User: The target is a DinB-like domain-containing protein from the Asgard group.

Target sequence: MSDNLDILLATKSVRVWRDMEIKLLSKAGCDDLSYRPQTGMSSFGWVLAHQAAIYDFSVNMLIEQGPPMNPEIFKLYQPGTAGEWVGTPLSEIQEYYDATETNLLDWVKKAKPDDFERVIEEGTAPSFFVGMSCREVLTNAFTHLNYHTGHLTAIRKDFEKTKSG

Starting minibinder: MTDIKSLSDEDLQKELDKLQNQMLSLYEQFKDSGDPTFKEFLEKNGLYEKYGEIFIRVYALAMEQQERYKNQ

Predicted structure:
């Protein structure tokens, strides 16, 4: 692989689609981060914070085998938490997303080719991730963020129905 | 080892909170330690394997909690 272009393009693509849905939700008049289509579904604010927590989890915990870079926000929105926004201001969520995105890109900049192929070891991470290369961990992260961007579209469409009603 | 699925919602939350607080506490101790990385701090103190076990269980507890939330 001659460079990190695919990862850079994926990171930009994920951000572009995420920012587009945030803008569309705002234009639709949904400013309430607690909004969700129904009980048991994820709220607008949770999804935004969870996407940042996915980057933190993937790079700092799975790849680097250490703690999240922001433990206090991470614990509120980490993989597996209930899908409820718990009051974190949007500005803090966006700062966390920017910080975790930068942290991912910094790791990619410093990584040697062999670092991408290093495999997650048994006993260091949940079993689902054991045996993944670091490259696969990053690919999983981008796919999962886009999954949640799709959820933002569903939230927006539901909000628009209640408003037009 | 207690089966996660057998825990009440209340007991699940209590254990999740307890373990997450342990992880945070170790991170704060690392910040005060002068060690260059968290992994080196954990290894120096004989906590590397224990931290991995805590992480794995926190993840499992969080996933069960999310599963219950989706089914409400």

All structures and effects here are computed predictions, with no laboratory measurement behind them.

What happens with Phe38Leu and Lys39Gln in the binder?

Expert: In the binder's second helix, Phe38 rests on target Gly66, while Lys39 grazes target Gln65. The mutant is expected to be a much weaker binder, and it has no reliable placement on the target. Leucine may cover the exposed backbone at Gly66 less well than a flat ring, though either mutation could be responsible. The starting design remains the template.

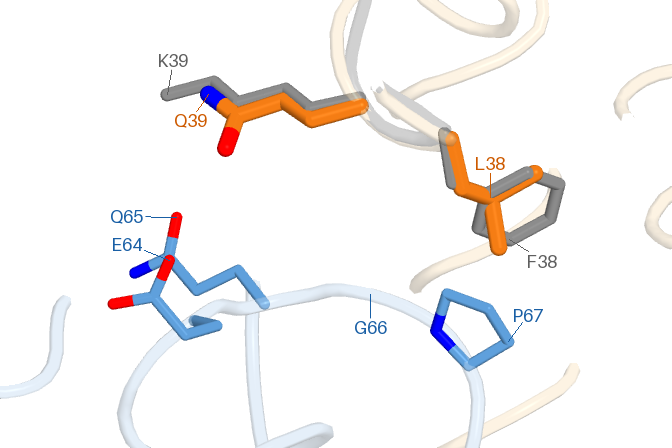
Phe38Leu and Lys39Gln overlaid on the template's pose near target Glu64 to Pro67, with old side chains gray, new ones orange and target residues blue. In every panel, a dashed line is a polar contact in that particular model; the description keeps to bonds found in a majority of the models.

User: What about Glu40Asp with Tyr69Lys?

Expert: Glu40, in the second helix, has no consistent target contact. Tyr69, late in the third, hydrogen-bonds to target Arg36 and the Met41 backbone, and lies against both as well as Gly40, Ala82 and Gly83. This pair comes out ahead in the prediction and forms the new template. Asp40 stays off the interface, Lys69 only brushes target Ala82, and binder Tyr51 gains contact with target Gly66. The tyrosine's network appears dispensable, but the contacts do not readily explain the gain.

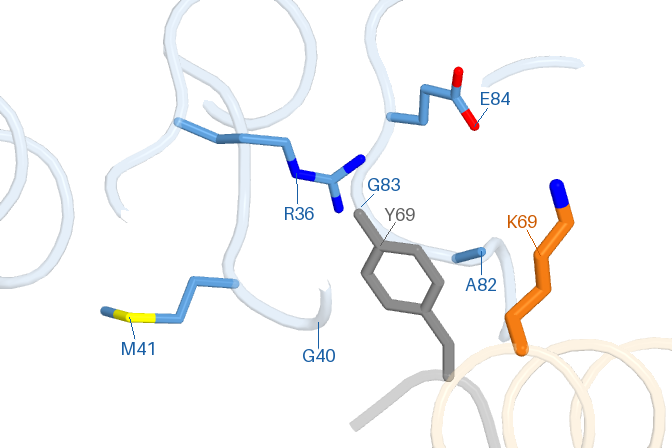
Tyr69Lys beside target Arg36, Gly40, Met41, Ala82 and Gly83.

User: And Tyr27His together with Gly52Ile?

Expert: Tyr27, in the first helix, leans on target Pro67, and Gly52, in the third, just reaches target Gly123 and Thr124. The combination is predicted to diminish binding sharply, so the template stays. His27 touches target Pro67 and Pro71, and Ile52 meets Thr124. Elsewhere, binder Gln20 and Asn21 engage target Lys75, but binder Tyr48, Tyr51 and Phe55 each lose a contact. Those losses may outweigh the additions.

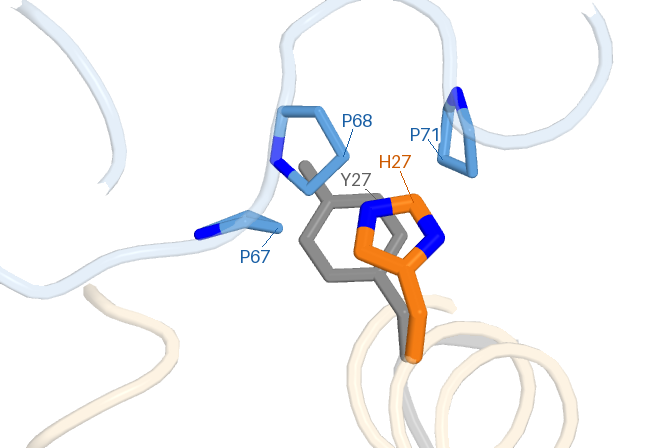
Tyr27His near target Pro67, Pro68 and Pro71, with the template overlaid on the mutant's pose.

User: What does Tyr27His do alone?

Expert: It replaces the same ring on target Pro67. The mutant falls far behind in the prediction, with no dependable pose, and is set aside. Aromatic faces stack well against proline, and the smaller, more polar histidine probably does this poorly here. This mutation could therefore account for the previous result without Gly52Ile.

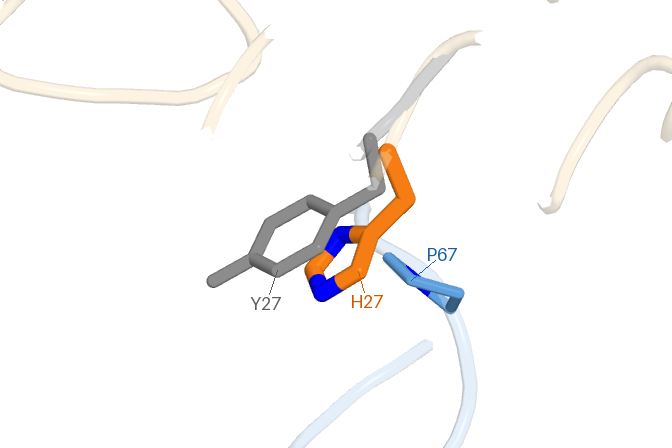
Tyr27His overlaid on the template's pose beside target Pro67.

User: How does Gln20Lys fare?

Expert: Gln20, in the first helix, lightly touches target Lys75 and Gln78. With lysine there, the design is expected to be a far weaker binder, and the template is unchanged. No trustworthy pose emerges. A plausible cause is repulsion between the added positive charge and target Lys75, which neutral glutamine avoids.

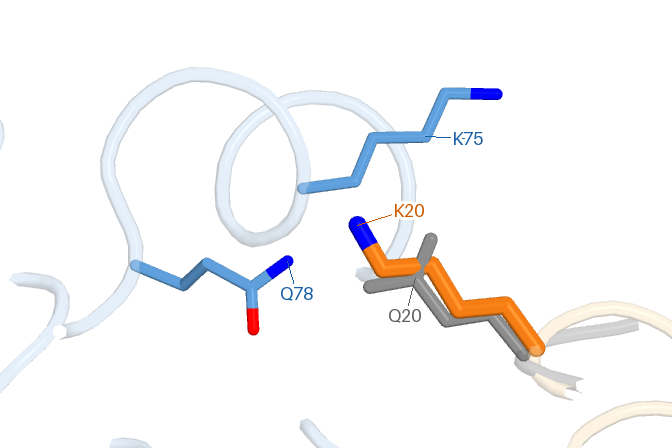
Gln20Lys overlaid on the template's pose near target Lys75 and Gln78.

User: Suppose Tyr27His is paired with Tyr48Leu?

Expert: Tyr27 sits on target Pro67, while Tyr48, in the third helix, hydrogen-bonds to target Gln65 and presses against Thr124. The prediction puts this mutant well behind, so neither mutation is kept. His27 still meets Pro67, but Leu48 only skims Gln65, without the hydrogen bond. Since Tyr27His alone is so costly in the prediction, this says little about the leucine.

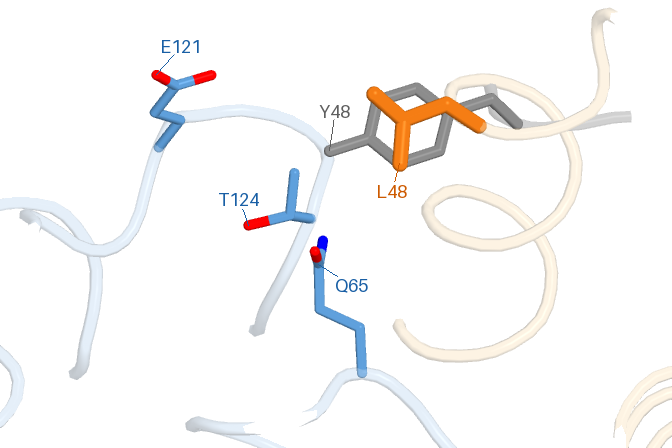
Tyr48Leu among target Gln65, Glu121 and Thr124.

User: What is the effect of Glu49Leu and Phe55Arg?

Expert: Both lie in the third helix. Glu49 hardly reaches target Gly123, whereas Phe55 nestles among target Phe57, Met61, Leu62, Ala125 and Pro126. The pair is predicted to diminish binding severely and is dropped. The mutant cannot be placed with confidence. Phe55Arg is the likelier cause, since it puts a charge into a hydrophobic patch, but it is not tested separately.

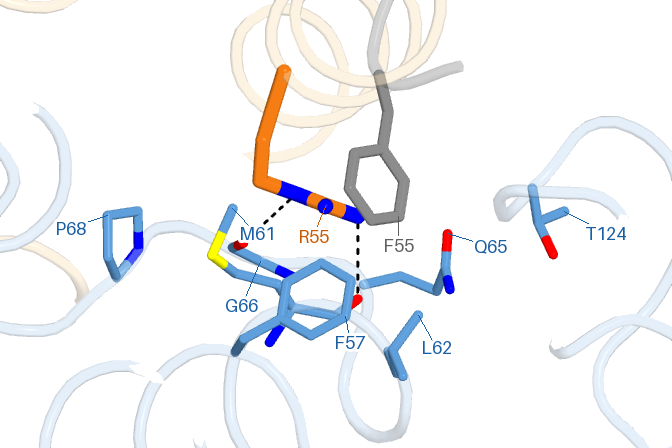
Phe55Arg near target Phe57, Met61 and Leu62.

User: What if Tyr48Leu is combined with Gly52Ile?

Expert: Tyr48 has its hydrogen bond to target Gln65 and its contact with Thr124, and Gly52, a helical turn away, scarcely touches target Gly123 and Thr124. This mutant is expected to be a much stronger binder and becomes the template.

The binder shifts on the target. Leu48 brushes target Gln65 to Pro67, and Ile52 spans target Gly66 and Thr124. Binder Leu24 gains target Glu72 and Lys75, and binder Gln20 also settles on Lys75. Meanwhile, binder Tyr27 leaves Pro67, and binder Phe38 and Tyr51 leave Gly66. Trimming one side chain while enlarging its neighbor may let the helix seat better between two target loops. Each mutation's earlier showing was probably dominated by Tyr27His, and neither can be credited alone.

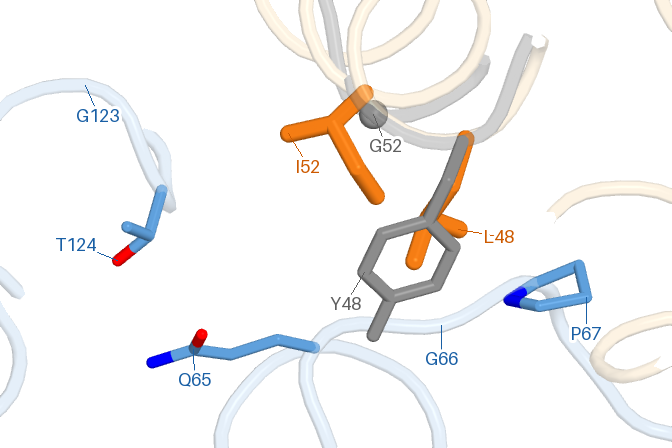
Tyr48Leu and Gly52Ile near target Gln65, Gly66, Pro67 and Thr124, with the preceding design overlaid on the mutant's pose.

User: What does Ala62Gly do?

Expert: Ala62, in the third helix, sits against target Gly80. Removing its methyl group is predicted to boost binding, and the mutation joins the template. Gly62 makes only faint contact with Gly80, but binder Gln66 gains a hydrogen bond to that residue's backbone. Glycine usually destabilizes a helix, yet here it may let the target loop approach more comfortably.

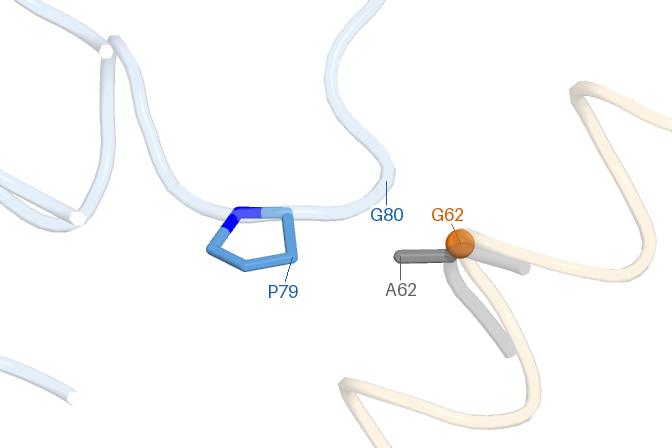
Ala62Gly opposite target Pro79 and Gly80.

User: And Tyr51His?

Expert: In the current template, Tyr51 of the third helix lies against target Pro67 and Pro68. The mutant comes out far behind in the prediction and is not retained. His51 has no lasting contact, and the pose shifts. Binder Leu24 and Tyr27 lose target Glu72, as does binder Lys31, whose salt bridge breaks. New contacts with target Lys75 and Pro67 apparently cannot compensate. Tyrosine's reach onto the two prolines may help hold the whole binder in position.

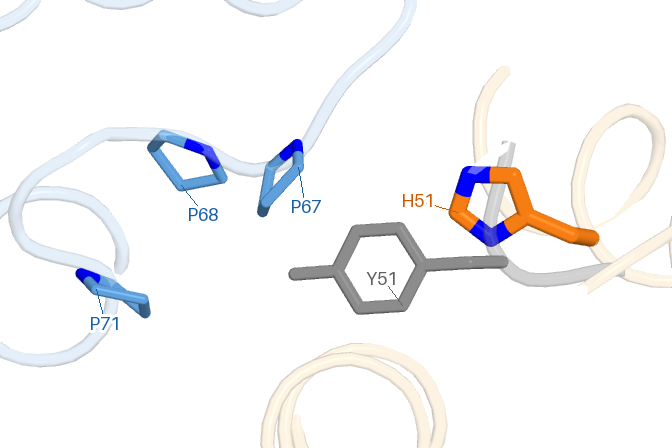
Tyr51His near target Pro67, Pro68 and Pro71.

User: How about Lys39Ser with Leu42Val?

Expert: These belong to the second helix. Lys39 now hydrogen-bonds to the backbone of target Glu64 and runs along Gly66 and Pro67, and Leu42 also touches Pro67. A much weaker binder is expected, so the template stands. There is no reliable pose to inspect. Both replacements are shorter and less favorable in a helix, so lost reach or a less stable helix could be the cause.

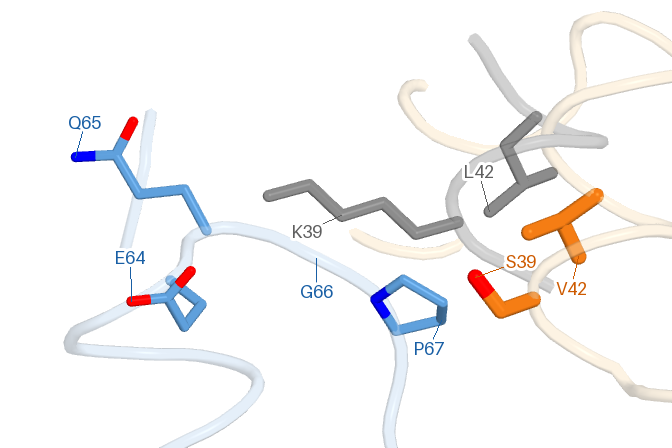
Lys39Ser and Leu42Val near target Glu64 to Pro67.

User: What comes of Leu48Arg and Gly62Ala?

Expert: Leu48 lightly contacts target Gln65 to Pro67, and Gly62 grazes target Gly80. The pair is predicted to diminish binding and is not carried forward. Arg48 hydrogen-bonds to the Gln65 backbone, and Ala62 rests on Gly80 again. Binder Lys39 also gains a salt bridge to target Glu64, and binder Ile52 meets Gln65. Undoing Ala62Gly could explain the decline despite these additions, leaving arginine's own effect uncertain.

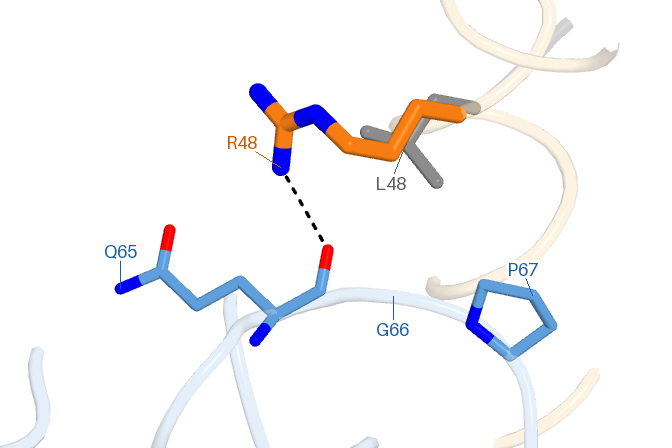
Leu48Arg beside target Gln65, Gly66 and Pro67.

User: What happens with Tyr51Trp?

Expert: This replaces the tyrosine on target Pro67 and Pro68. The mutant comes out behind in the prediction, though by less than Tyr51His, and the template keeps tyrosine. Trp51 preserves both proline contacts, but binder Ile52 loses target Gly66. The larger ring seems to reach the prolines while nudging its neighbor away from the loop.

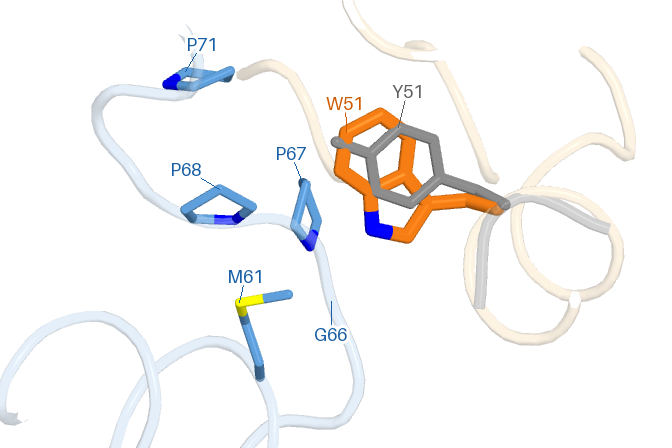
Tyr51Trp near target Met61, Gly66, Pro67 and Pro68.

User: And Tyr27Ile plus Ile56Met?

Expert: Tyr27 now lies on target Pro71 and Glu72, and Ile56, in the third helix, on target Ala125 and Pro126. Together the mutations are predicted to diminish binding greatly, and both are discarded. Ile27 touches Pro71 and Lys75, while Met56 touches Gly123 and Ala125, leaving Pro126. Binder Lys31 and Leu48 gain packing, but binder Gln20 loses target Lys75, and binder Leu24 loses Pro71 and Glu72. Side-chain shape may matter beyond hydrophobicity, although the two effects cannot be separated.

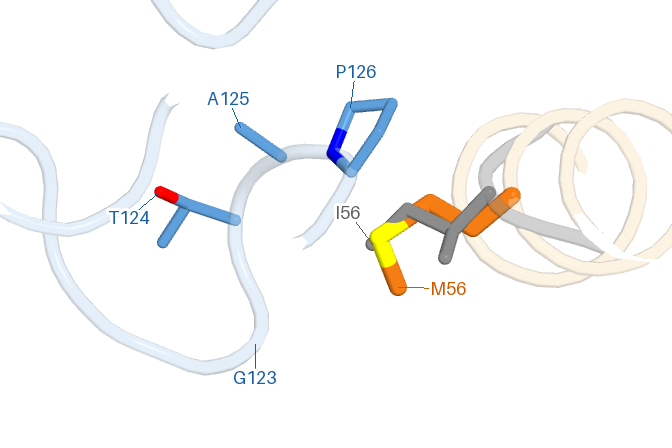
Ile56Met beside target Gly123 to Pro126.

User: What about Leu48Glu with Tyr51Phe?

Expert: Leu48 skims target Gln65 to Pro67, next to Tyr51 on target Pro67 and Pro68. This design is expected to be a far weaker binder, leaving the template as it is. Neither new residue keeps a steady contact. The pose shifts, with binder Tyr27 moving from target Glu72 onto the two prolines and binder Leu24 losing target Glu72 and Lys75. The added negative charge, the missing hydroxyl or both may unseat this part of the helix.

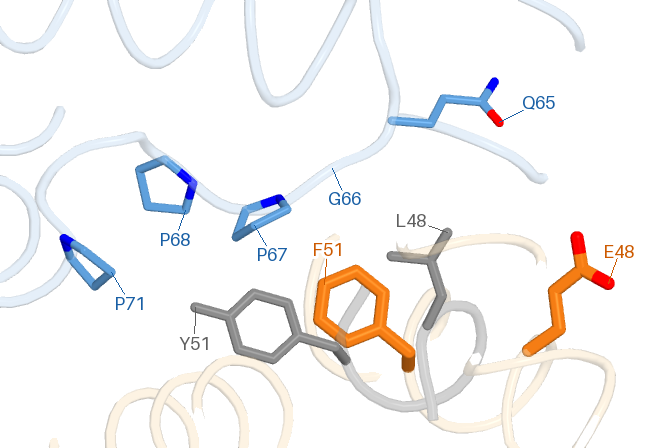
Leu48Glu and Tyr51Phe near target Gln65 to Pro68 and Pro71.

User: How do Val58Ile and Met63Leu fare?

Expert: Both are in the third helix and make marginal contacts, Val58 with target Gln78 and Met63 with target Pro79 and Gly80. The mutant lands far behind in the prediction and is not adopted. Ile58 still grazes Gln78, and Leu63 only Gly80. Farther away, binder Leu24 loses target Glu72 and Lys75, and binder Ile52 loses target Gly66. The small local changes do not explain so large an effect, though altered packing between the binder's helices might.

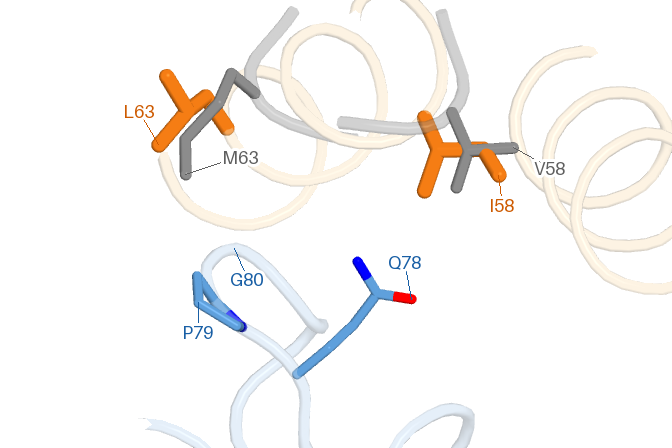
Val58Ile and Met63Leu near target Gln78, Pro79 and Gly80.

User: And Val58Ala with Tyr59Phe?

Expert: Val58 brushes target Gln78, while its neighbor Tyr59 fits against target Phe57, Pro79, Pro126 and Phe129. The pair is predicted to diminish binding heavily, so the template holds. Ala58 has no consistent contact, Phe59 keeps all but Phe129, and binder Gln66 loses its hydrogen bond to the target Gly80 backbone. Tyrosine's extra length may complete the fit, but shrinking Val58 could also contribute.

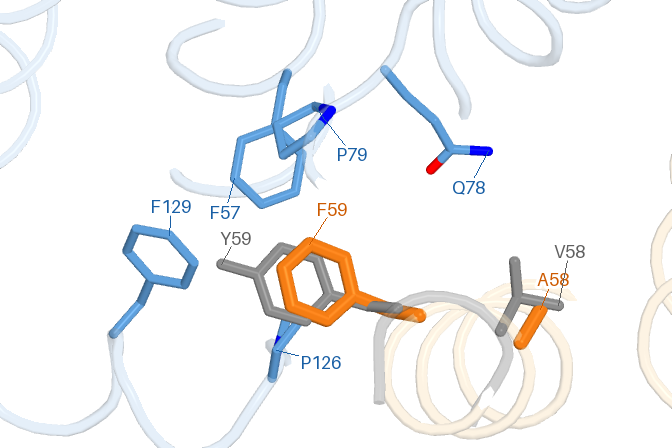
Val58Ala and Tyr59Phe among target Phe57, Gln78, Pro79, Pro126 and Phe129.

User: Which design is best overall, and what does this target want?

Expert: The best carries Glu40Asp, Tyr48Leu, Gly52Ile, Ala62Gly and Tyr69Lys. It is expected to be a much stronger binder than the starting design, and its interface is modelled with confidence.

Final sequence: MTDIKSLSDEDLQKELDKLQNQMLSLYEQFKDSGDPTFKDFLEKNGLLEKYIEIFIRVYALGMEQQERKKNQ

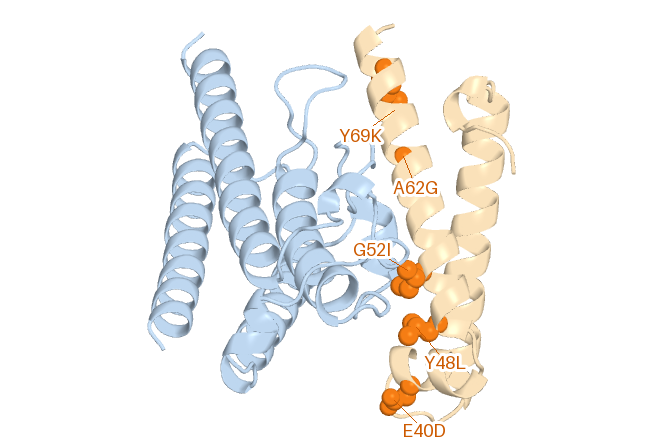
The whole final complex, with the target pale blue, the binder pale orange and side chains that differ from the start as orange spheres.

The predictions favor a hydrophobic center on the binder's third helix. Phe55 covers target Phe57, Met61, Phe74 and Pro126, with Ile56 on target Ala125 and Pro126, and Tyr59 reaching target Pro79 and Phe129. Leu48 and Ile52 are favored as a pair, with the isoleucine between target Gly66 and Thr124. Glycine suits position 62, near where binder Gln66 hydrogen-bonds to the target Gly80 backbone.

Around that center, the predictions favor rings and nonpolar side chains on the target's prolines. Binder Tyr51 lies on Pro67 and Pro68, Phe38 and Leu42 on Pro67, and Leu24 and Tyr27 on Pro71. At the edge, they favor neutral Gln20 beside target Lys75, and the best design has Lys31 pairing with target Glu72 and Lys39 reaching the target Glu64 backbone.

The clearest things to avoid, as predicted, are histidine at binder position 27 or 51, tryptophan at 51 and lysine at 20. Paired mutations also argue, less directly, against a charge at 48 or 55, shorter side chains at 38, 39 and 42, and even conservative swaps at 56, 58, 59 and 63.